Researcher: The target is an Actinomycetota protein containing a putative pyridoxamine 5'-phosphate oxidase domain: MSVPVDIDNLDNALDEYGLSAFLVSTGDDGHPHITHVSLSICSDGLLCDIGRKTSRNASSRPSAAMFWPPIKFGGHSLIVDGVVSVAEKPEGGFQGVFKPKSAILHRSNPPSEEPTQENCSNDCRPISAKKV

The starting binder is an antibody Fv: VH: EVQLVQSGAEVKKPGSSVKVSCKASGYGLIPAEISWVRQAPGQGLEWMGVIIPLFGAINYAQKFQGRVTITADESTSTAYMELSSLRSEDTAVYYCARRDLFSKIKAPYWGQGTLVTVSS VL: NFMLTQPHSVSESPGKTVTISCTRSSGRIHKYYLQWYQQRPGSAPTTVIYEGDKRPSGVPDRFSGSIDSSSNSASLTISGLKTEDEADYYCQSLSLPESIYVFGGGTKLTVL

The predicted pose of the binder on its target:
């Protein structure tokens, strides 16, 4: 379930969700690349240190998304679409400025009263090593 | 350690243009956000615009849109603000202010100011 | 666009505490780009608070900043007032979507 956020109110949402988020960029082959970033505000948007792969991705394909997980269980994620500008820092490494374009608050529908989801404390099944 | 040194006072006639410089000594402009701010006699601070040279980002206050041009020259570590079609009400002290985008401490530093007087 | 409203003047005796308010007219006030500047007569401004509550090196710890969401305002508090604190004080904030900065109208602090 998605609730649009007026982009003019994004700073209110940042006050709630904080300055720690996940940045999603698009690789040459179309695969998403996701990194955790710490944010600060500048006149052009949300400033963050970025790695080499994010820098290459955004230099070629500036469209990106930024994601904040729910503050508490069952709450909404904040999802912001935008573009990233990239610069190399003088001392080495890269910095990006994420410029927001649109935002939503998203929450999965609450689980039905179906039992499937079973005993949650018992999600003890091993994650397949072949996938990870 | 970074200092901002602005160009000297200027006297201009109405209808002319002025270009004020702001030179960073020490480290260059690339890691910085440079704002231009003016203060008319006896008045408050008024933001005019901002440049981030590293990202090529420039934004102007609506009041000055079309009359102000902000630029930077990395080779000389100097930012410029040009105001055209000058009027007597443009008489003010013009400041540059720098915020270091790559530092943990993002407190702005201010240049000394440049008095621009517009009179007949 | 939004406005930042400050009292025109405030005064207090040496050794006392003064608080200068900065109220945002539209949109929510936030600390992430909220500065306080001190300007003595004939001088350029200097930063006394940045990012809502942080002090640059060399600024005494009797200067502090805060945000009150219920009144949509920021405050600069100066405790242990000294005659040298007599100056004009300006707040500044940012509209992130519009990439513009706004100054408050300024507050003249008189130390009696």
């Amino acid at each position: 379930m998605s609730v649009p956020v007026d982009i003019d109110n994004l700073d209110n949402a940042l006050d709630e969700y904080g300055l720690s988020a996940f940045l999603v960029s698009t690789g040459d082959d179309g695969h998403p690349h996701i990194t955790h970033v710490s944010l600060s505000i500048c006149s052009d948007g949300l400033l963050c240190d970025i790695g080499r792969k994010t820098s290459r991705n955004a230099s070629s394909r500036p469209s990106a998304a930024m994601f904040w997980p729910p503050i508490k269980f069952g709450g909404h994620s904040l999802i912001v679409d935008g573009v990233v500008s990239v610069a190399e820092k003088p001392e080495g490494g890269f910095q990006g400025v994420f410029k927001p374009k649109s935002a939503i608050l998203h929450r999965s529908n609450p689980p039905s009263e179906e039992p499937t989801q079973e005993n949650c404390s018992n999600d003890c099944r091993p994650i397949s090593a072949k996938k990870v | 350690e970074v200092q901002l040194v602005q160009s000297g006072a200027e006297v201009k006639k109405p209808g002319s243009s002025v270009k004020v410089s702001c030179k960073a000594s020490g480290y260059g402009l690339i890691p910085a956000e440079i704002s231009w701010v003016r203060q008319a006699p006896g008045q408050g601070l008024e933001w005019m615009g901002v440049i981030i040279p590293l990202f090529g980002a420039i934004n102007y206050a609506q009041k000055f849109q079309g009359r102000v041009t902000i630029t930077a020259d990395e080779s000389t570590s100097t930012a410029y603000m040009e105001l055209s079609s000058l009027r007597s009400e443009d008489t003010a002290v013009y400041y540059c202010a720098r915020r270091d985008l790559f530092s943990k401490i993002k407190a702005p530093y201010w240049g000394q100011g440049t008095l621009v007087t517009v009179s007949s | 666009n939004f406005m930042l409203t400050q009292p025109h003047s405030v005064s207090e005796s040496p050794g006392k505490t003064v608080t200068i308010s900065c109220t945002r007219s539209s949109g929510r006030i936030h600390k992430y780009y909220l500065q306080w500047y001190q300007q003595r007569p004939g001088s350029a401004p200097t930063t006394v608070i940045y990012e809502g509550d942080k002090r640059p090196s060399g600024v005494p710890d009797r200067f502090s900043g805060s945000i009150d969401s219920s009144s949509n305002s920021a405050s600069l508090t100066i405790s242990g007032l000294k005659t040298e604190d007599e100056a004009d004080y300006y707040c500044q904030s940012l509209s992130l979507p519009e990439s513009i900065y706004v100054f408050g109208g300024g507050t003249k602090l008189t130390v009696l």

Where do they meet?

Modeller: The heavy chain (HC) covers target strands around C42, L47 and V97, the light chain (LC) meets the helix around D11 and D15, and both reach the loop at S43. Numbering is sequential along each chain, and residues without HC or LC belong to the target. All structures and binding changes here are computed, not measured.

Researcher: The starting design is our first reference. HC F55 touches L47, S85 to A87 and Q95 to V97, and HC L101 touches L47. Is binding diminished with HC F to Y at position 55 plus HC L to N at position 101?

Modeller: Yes, predicted binding is greatly diminished, and no reliable pose emerges. Both edits bring polar groups toward a greasy patch, which may be costly, but neither can be blamed alone.

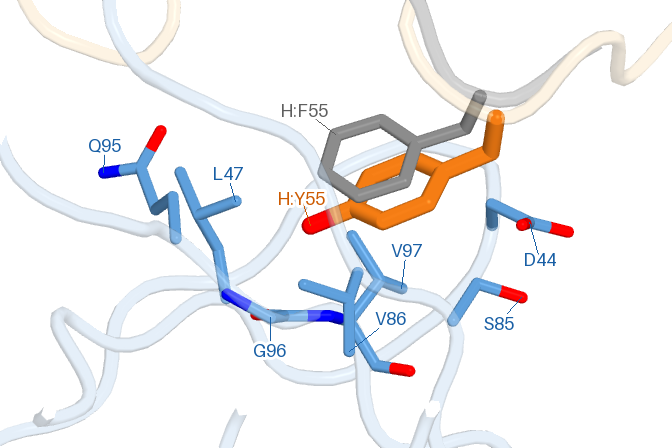
HC F to Y at position 55, overlaid on the reference pose near L47 and V97, with the old side chain gray, the new orange and target residues blue. Here and below, any dashes link polar atoms that lie close in one sampled model; the text counts only contacts that most of the models share.

Researcher: HC E33 hydrogen-bonds to the backbone and side chain of S43. Does HC E to D at position 33 raise, lower or preserve binding?

Modeller: It roughly preserves it, in the model. The shorter acid keeps only the backbone bond, but new contacts, including a bond from the HC L101 backbone to S40, may compensate.

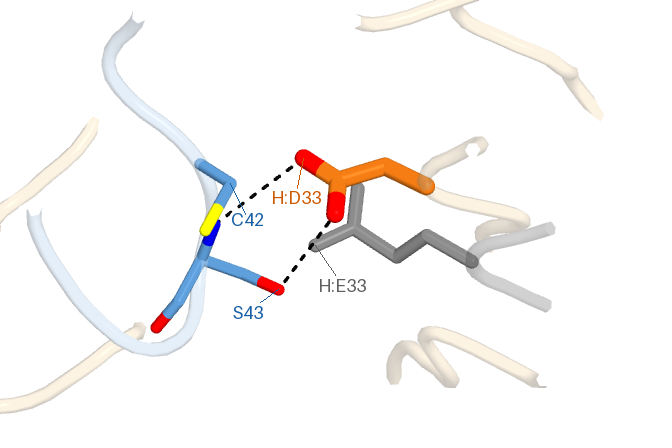
HC E to D at position 33, beside C42 and S43.

Researcher: HC L101 rests on L47, while LC L94 grazes I41 to S43. Would HC L to H at position 101 with LC L to R at position 94 tighten or loosen the grip?

Modeller: Loosen it sharply, the prediction says. There is no dependable structure to inspect, though burying polar or charged groups in place of leucines is a plausible penalty.

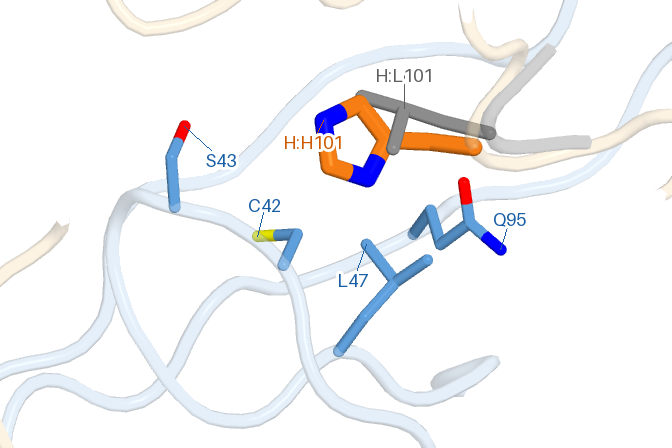
HC L to H at position 101, overlaid on the reference pose near C42 and L47.

Researcher: Explain what HC L to W at position 101, that same L47 contact, does alone.

Modeller: It leaves predicted binding about unchanged. Tryptophan keeps L47 and adds I41 and C42, while HC E33 loses a bond to S43. A larger hydrophobic residue seems to fit without net benefit.

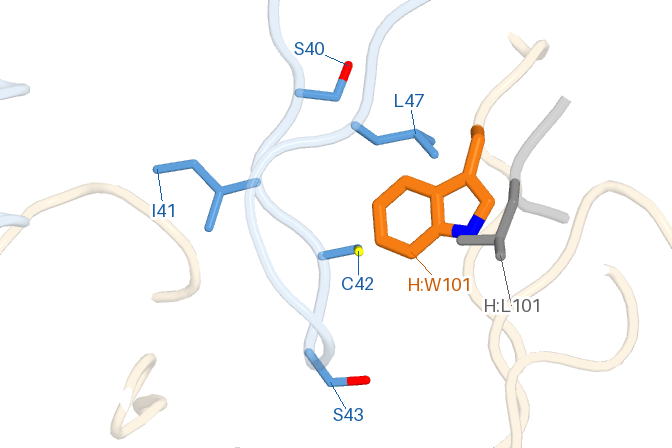
HC L to W at position 101, with I41, C42 and L47.

Researcher: LC H30 lies against D11. Gain, loss or no change from LC H to S at position 30?

Modeller: A predicted gain, and this variant becomes the reference. Serine hydrogen-bonds to D15 and LC Y32 reaches L14, although LC R28 loses its salt bridge to D15. A small hydrogen-bond donor may let the loop settle against this acidic helix.

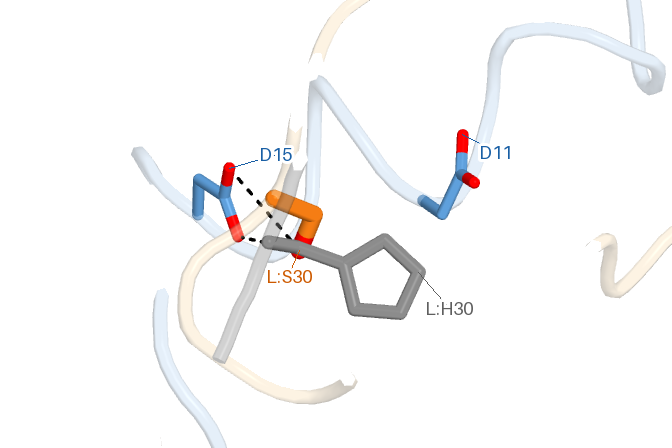
LC H to S at position 30, near D11 and D15.

Researcher: HC A57 touches D44. Which direction does binding move with HC A to F at position 57?

Modeller: Upward in the model, so the edit joins the reference. The ring covers both S43 and D44, and LC L96 also meets S43. Phenylalanine probably fills space that alanine leaves empty.

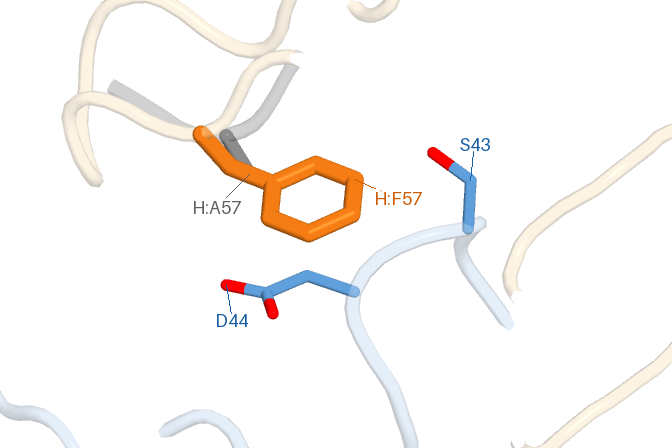
HC A to F at position 57, beside S43 and D44.

Researcher: Is binding diminished when that ring over S43 and D44 is replaced, with HC F to N at position 57?

Modeller: Yes, computed binding falls steeply. Asparagine hydrogen-bonds to D44 but loses S43, as does LC L96. One polar bond apparently cannot replace the nonpolar packing.

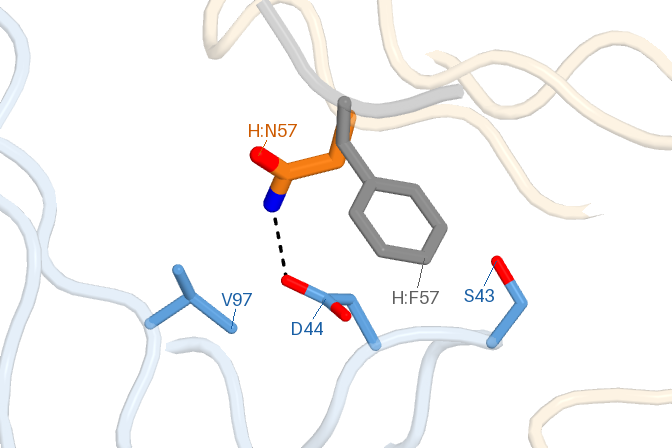
HC F to N at position 57, with S43, D44 and V97.

Researcher: HC F55 occupies the patch around L47 and V97; LC Y32 contacts L14, D15, L19 and I41. Indicate whether HC F to N at position 55 with LC Y to W at position 32 raises, lowers or preserves binding.

Modeller: The pair lowers predicted binding. Tryptophan keeps those contacts and adds hydrogen bonds to D15 and the D11 backbone, but asparagine gives up the whole patch for a bond to D44. That loss likely dominates, though neither edit is seen alone.

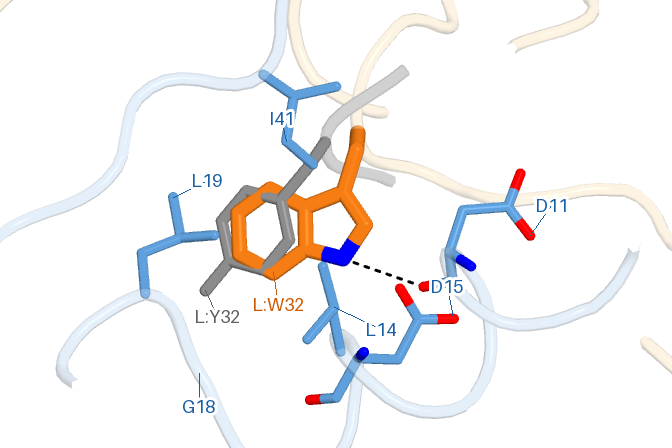
LC Y to W at position 32, among D11, L14, D15, L19 and I41.

Researcher: HC L54 leans on A87. Would HC L to I at position 54 tighten or loosen the grip?

Modeller: Neither, by the prediction. Isoleucine still touches A87, and its similar size and greasiness presumably serve equally well.

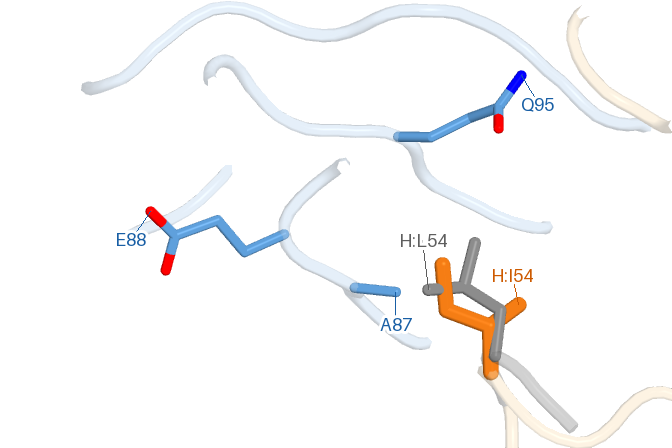
HC L to I at position 54, near A87, E88 and Q95.

Researcher: The reference still has HC F57 over S43 and D44. What does HC F to Y at position 57 do?

Modeller: It severely impairs modelled binding. Tyrosine keeps both contacts and hydrogen-bonds to the S43 backbone, while LC L94 and LC L96 lose S43 and LC S99 gains packing there. The hydroxyl may disturb this shared site, but the contacts hardly explain so large a drop.

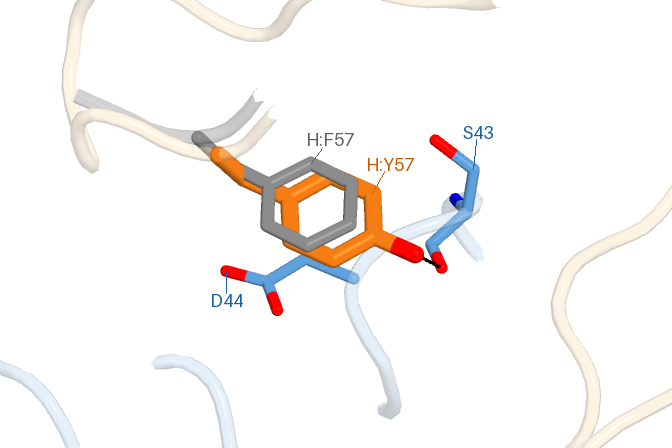
HC F to Y at position 57, beside S43 and D44.

Researcher: HC I52 sits against C42, and LC S99 bonds to the S43 backbone. Gain, loss or no change from HC I to S at position 52 with LC S to Q at position 99?

Modeller: A large predicted loss. Glutamine bonds to the backbones of S43 and D44, but HC S52 makes no lasting contact, HC V50 leaves S43 and LC S30 leaves D11. Lost packing, crowding by glutamine or both could be responsible.

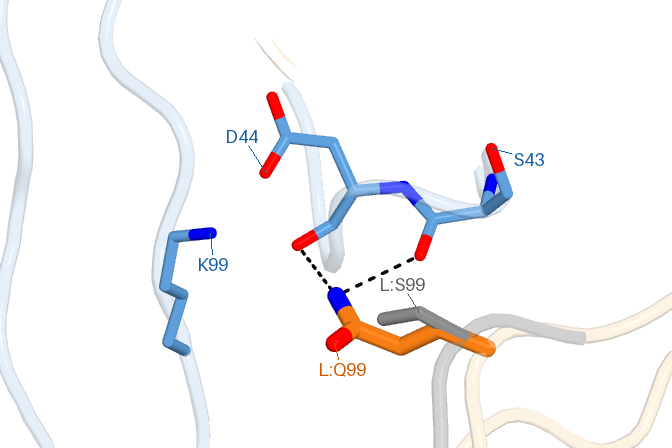
LC S to Q at position 99, with target residues S43, D44 and K99.

Researcher: Back at the ring covering S43 and D44, which direction does binding move with HC F to I at position 57?

Modeller: Predicted binding stays about flat, so phenylalanine remains. Isoleucine touches D44 and V97, while HC N59 and LC S99 gain bonds to D44. This suggests that nonpolar bulk matters here more than aromaticity.

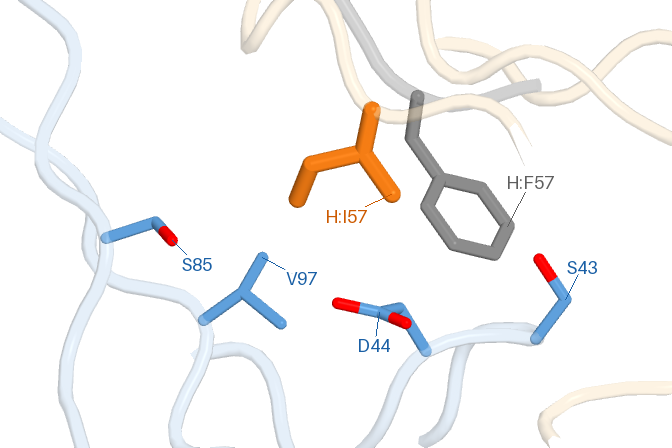
HC F to I at position 57, near S43, D44 and V97.

Researcher: LC P97 touches D8. Is binding diminished by LC P to S at position 97?

Modeller: No, it is predicted to be enhanced, and the reference takes this edit. Serine contacts I7 and D8 and hydrogen-bonds to D8. Proline cannot donate such a bond, which probably explains the gain.

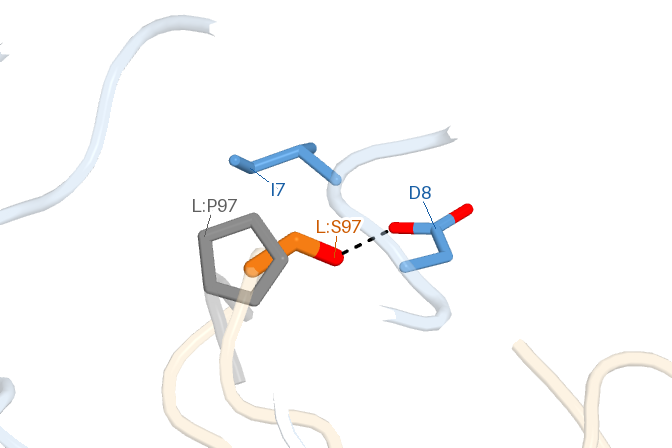
LC P to S at position 97, beside I7 and D8.

Researcher: HC I30 has no consistent target contact. Does HC I to S at position 30 raise, lower or preserve binding?

Modeller: It preserves it, as modelled. Serine makes no lasting contact either, so little seems at stake, and isoleucine stays.

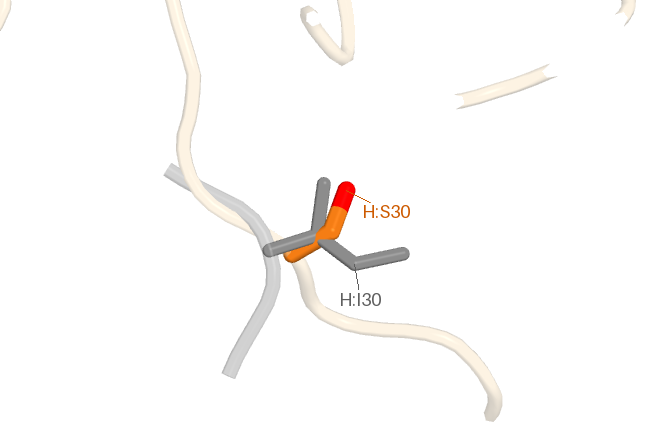
HC I to S at position 30, with no target residue close enough to draw.

Researcher: Neither HC P31 nor LC Y33 steadily touches the target. Would HC P to G at position 31 with LC Y to D at position 33 tighten or loosen the grip?

Modeller: Tighten it, in the prediction, and both edits are kept. Glycine makes no steady contact, HC L101 gains C42, and aspartate sits near D11, where like charges should repel. These contacts do not readily explain the gain, and neither edit can take the credit alone.

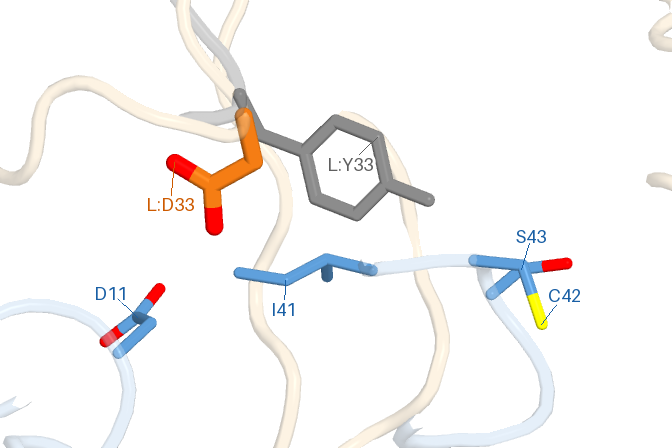
LC Y to D at position 33, with D11, I41, C42 and S43.

Researcher: Which variant ranks best overall?

Modeller: That one, with predicted binding far better than the start. It carries HC G31, HC F57, LC S30, LC D33 and LC S97: VH: EVQLVQSGAEVKKPGSSVKVSCKASGYGLIGAEISWVRQAPGQGLEWMGVIIPLFGFINYAQKFQGRVTITADESTSTAYMELSSLRSEDTAVYYCARRDLFSKIKAPYWGQGTLVTVSS VL: NFMLTQPHSVSESPGKTVTISCTRSSGRISKYDLQWYQQRPGSAPTTVIYEGDKRPSGVPDRFSGSIDSSSNSASLTISGLKTEDEADYYCQSLSLSESIYVFGGGTKLTVL

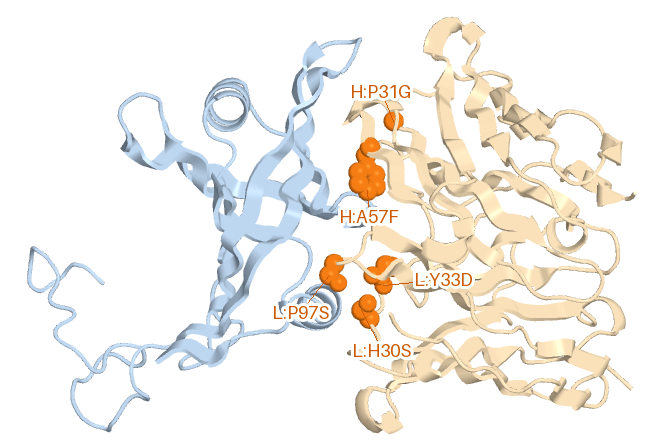
The final complex, target pale blue and binder pale orange, with side chains that differ from the start as orange spheres.

Researcher: What does this target want from a binder?

Modeller: The predictions favor hydrophobic side chains on the strands: HC F55 across the L47 and V97 patch, HC I52 on C42, leucine or isoleucine at HC 54, and leucine or tryptophan at HC 101. At the S43 loop, they favor phenylalanine or isoleucine at HC 57, alongside hydrogen bonds from LC S99 and an acid at HC 33. Along the acidic stretch from D8 to D15, they favor serines at LC 30 and LC 97, with LC Y32 covering the neighboring hydrophobic residues.

They disfavor asparagine or tyrosine at HC 57 and, judging only from paired edits, more polar replacements at HC 52, HC 55 and HC 101. Avoid trading broad nonpolar packing for an extra hydrogen bond.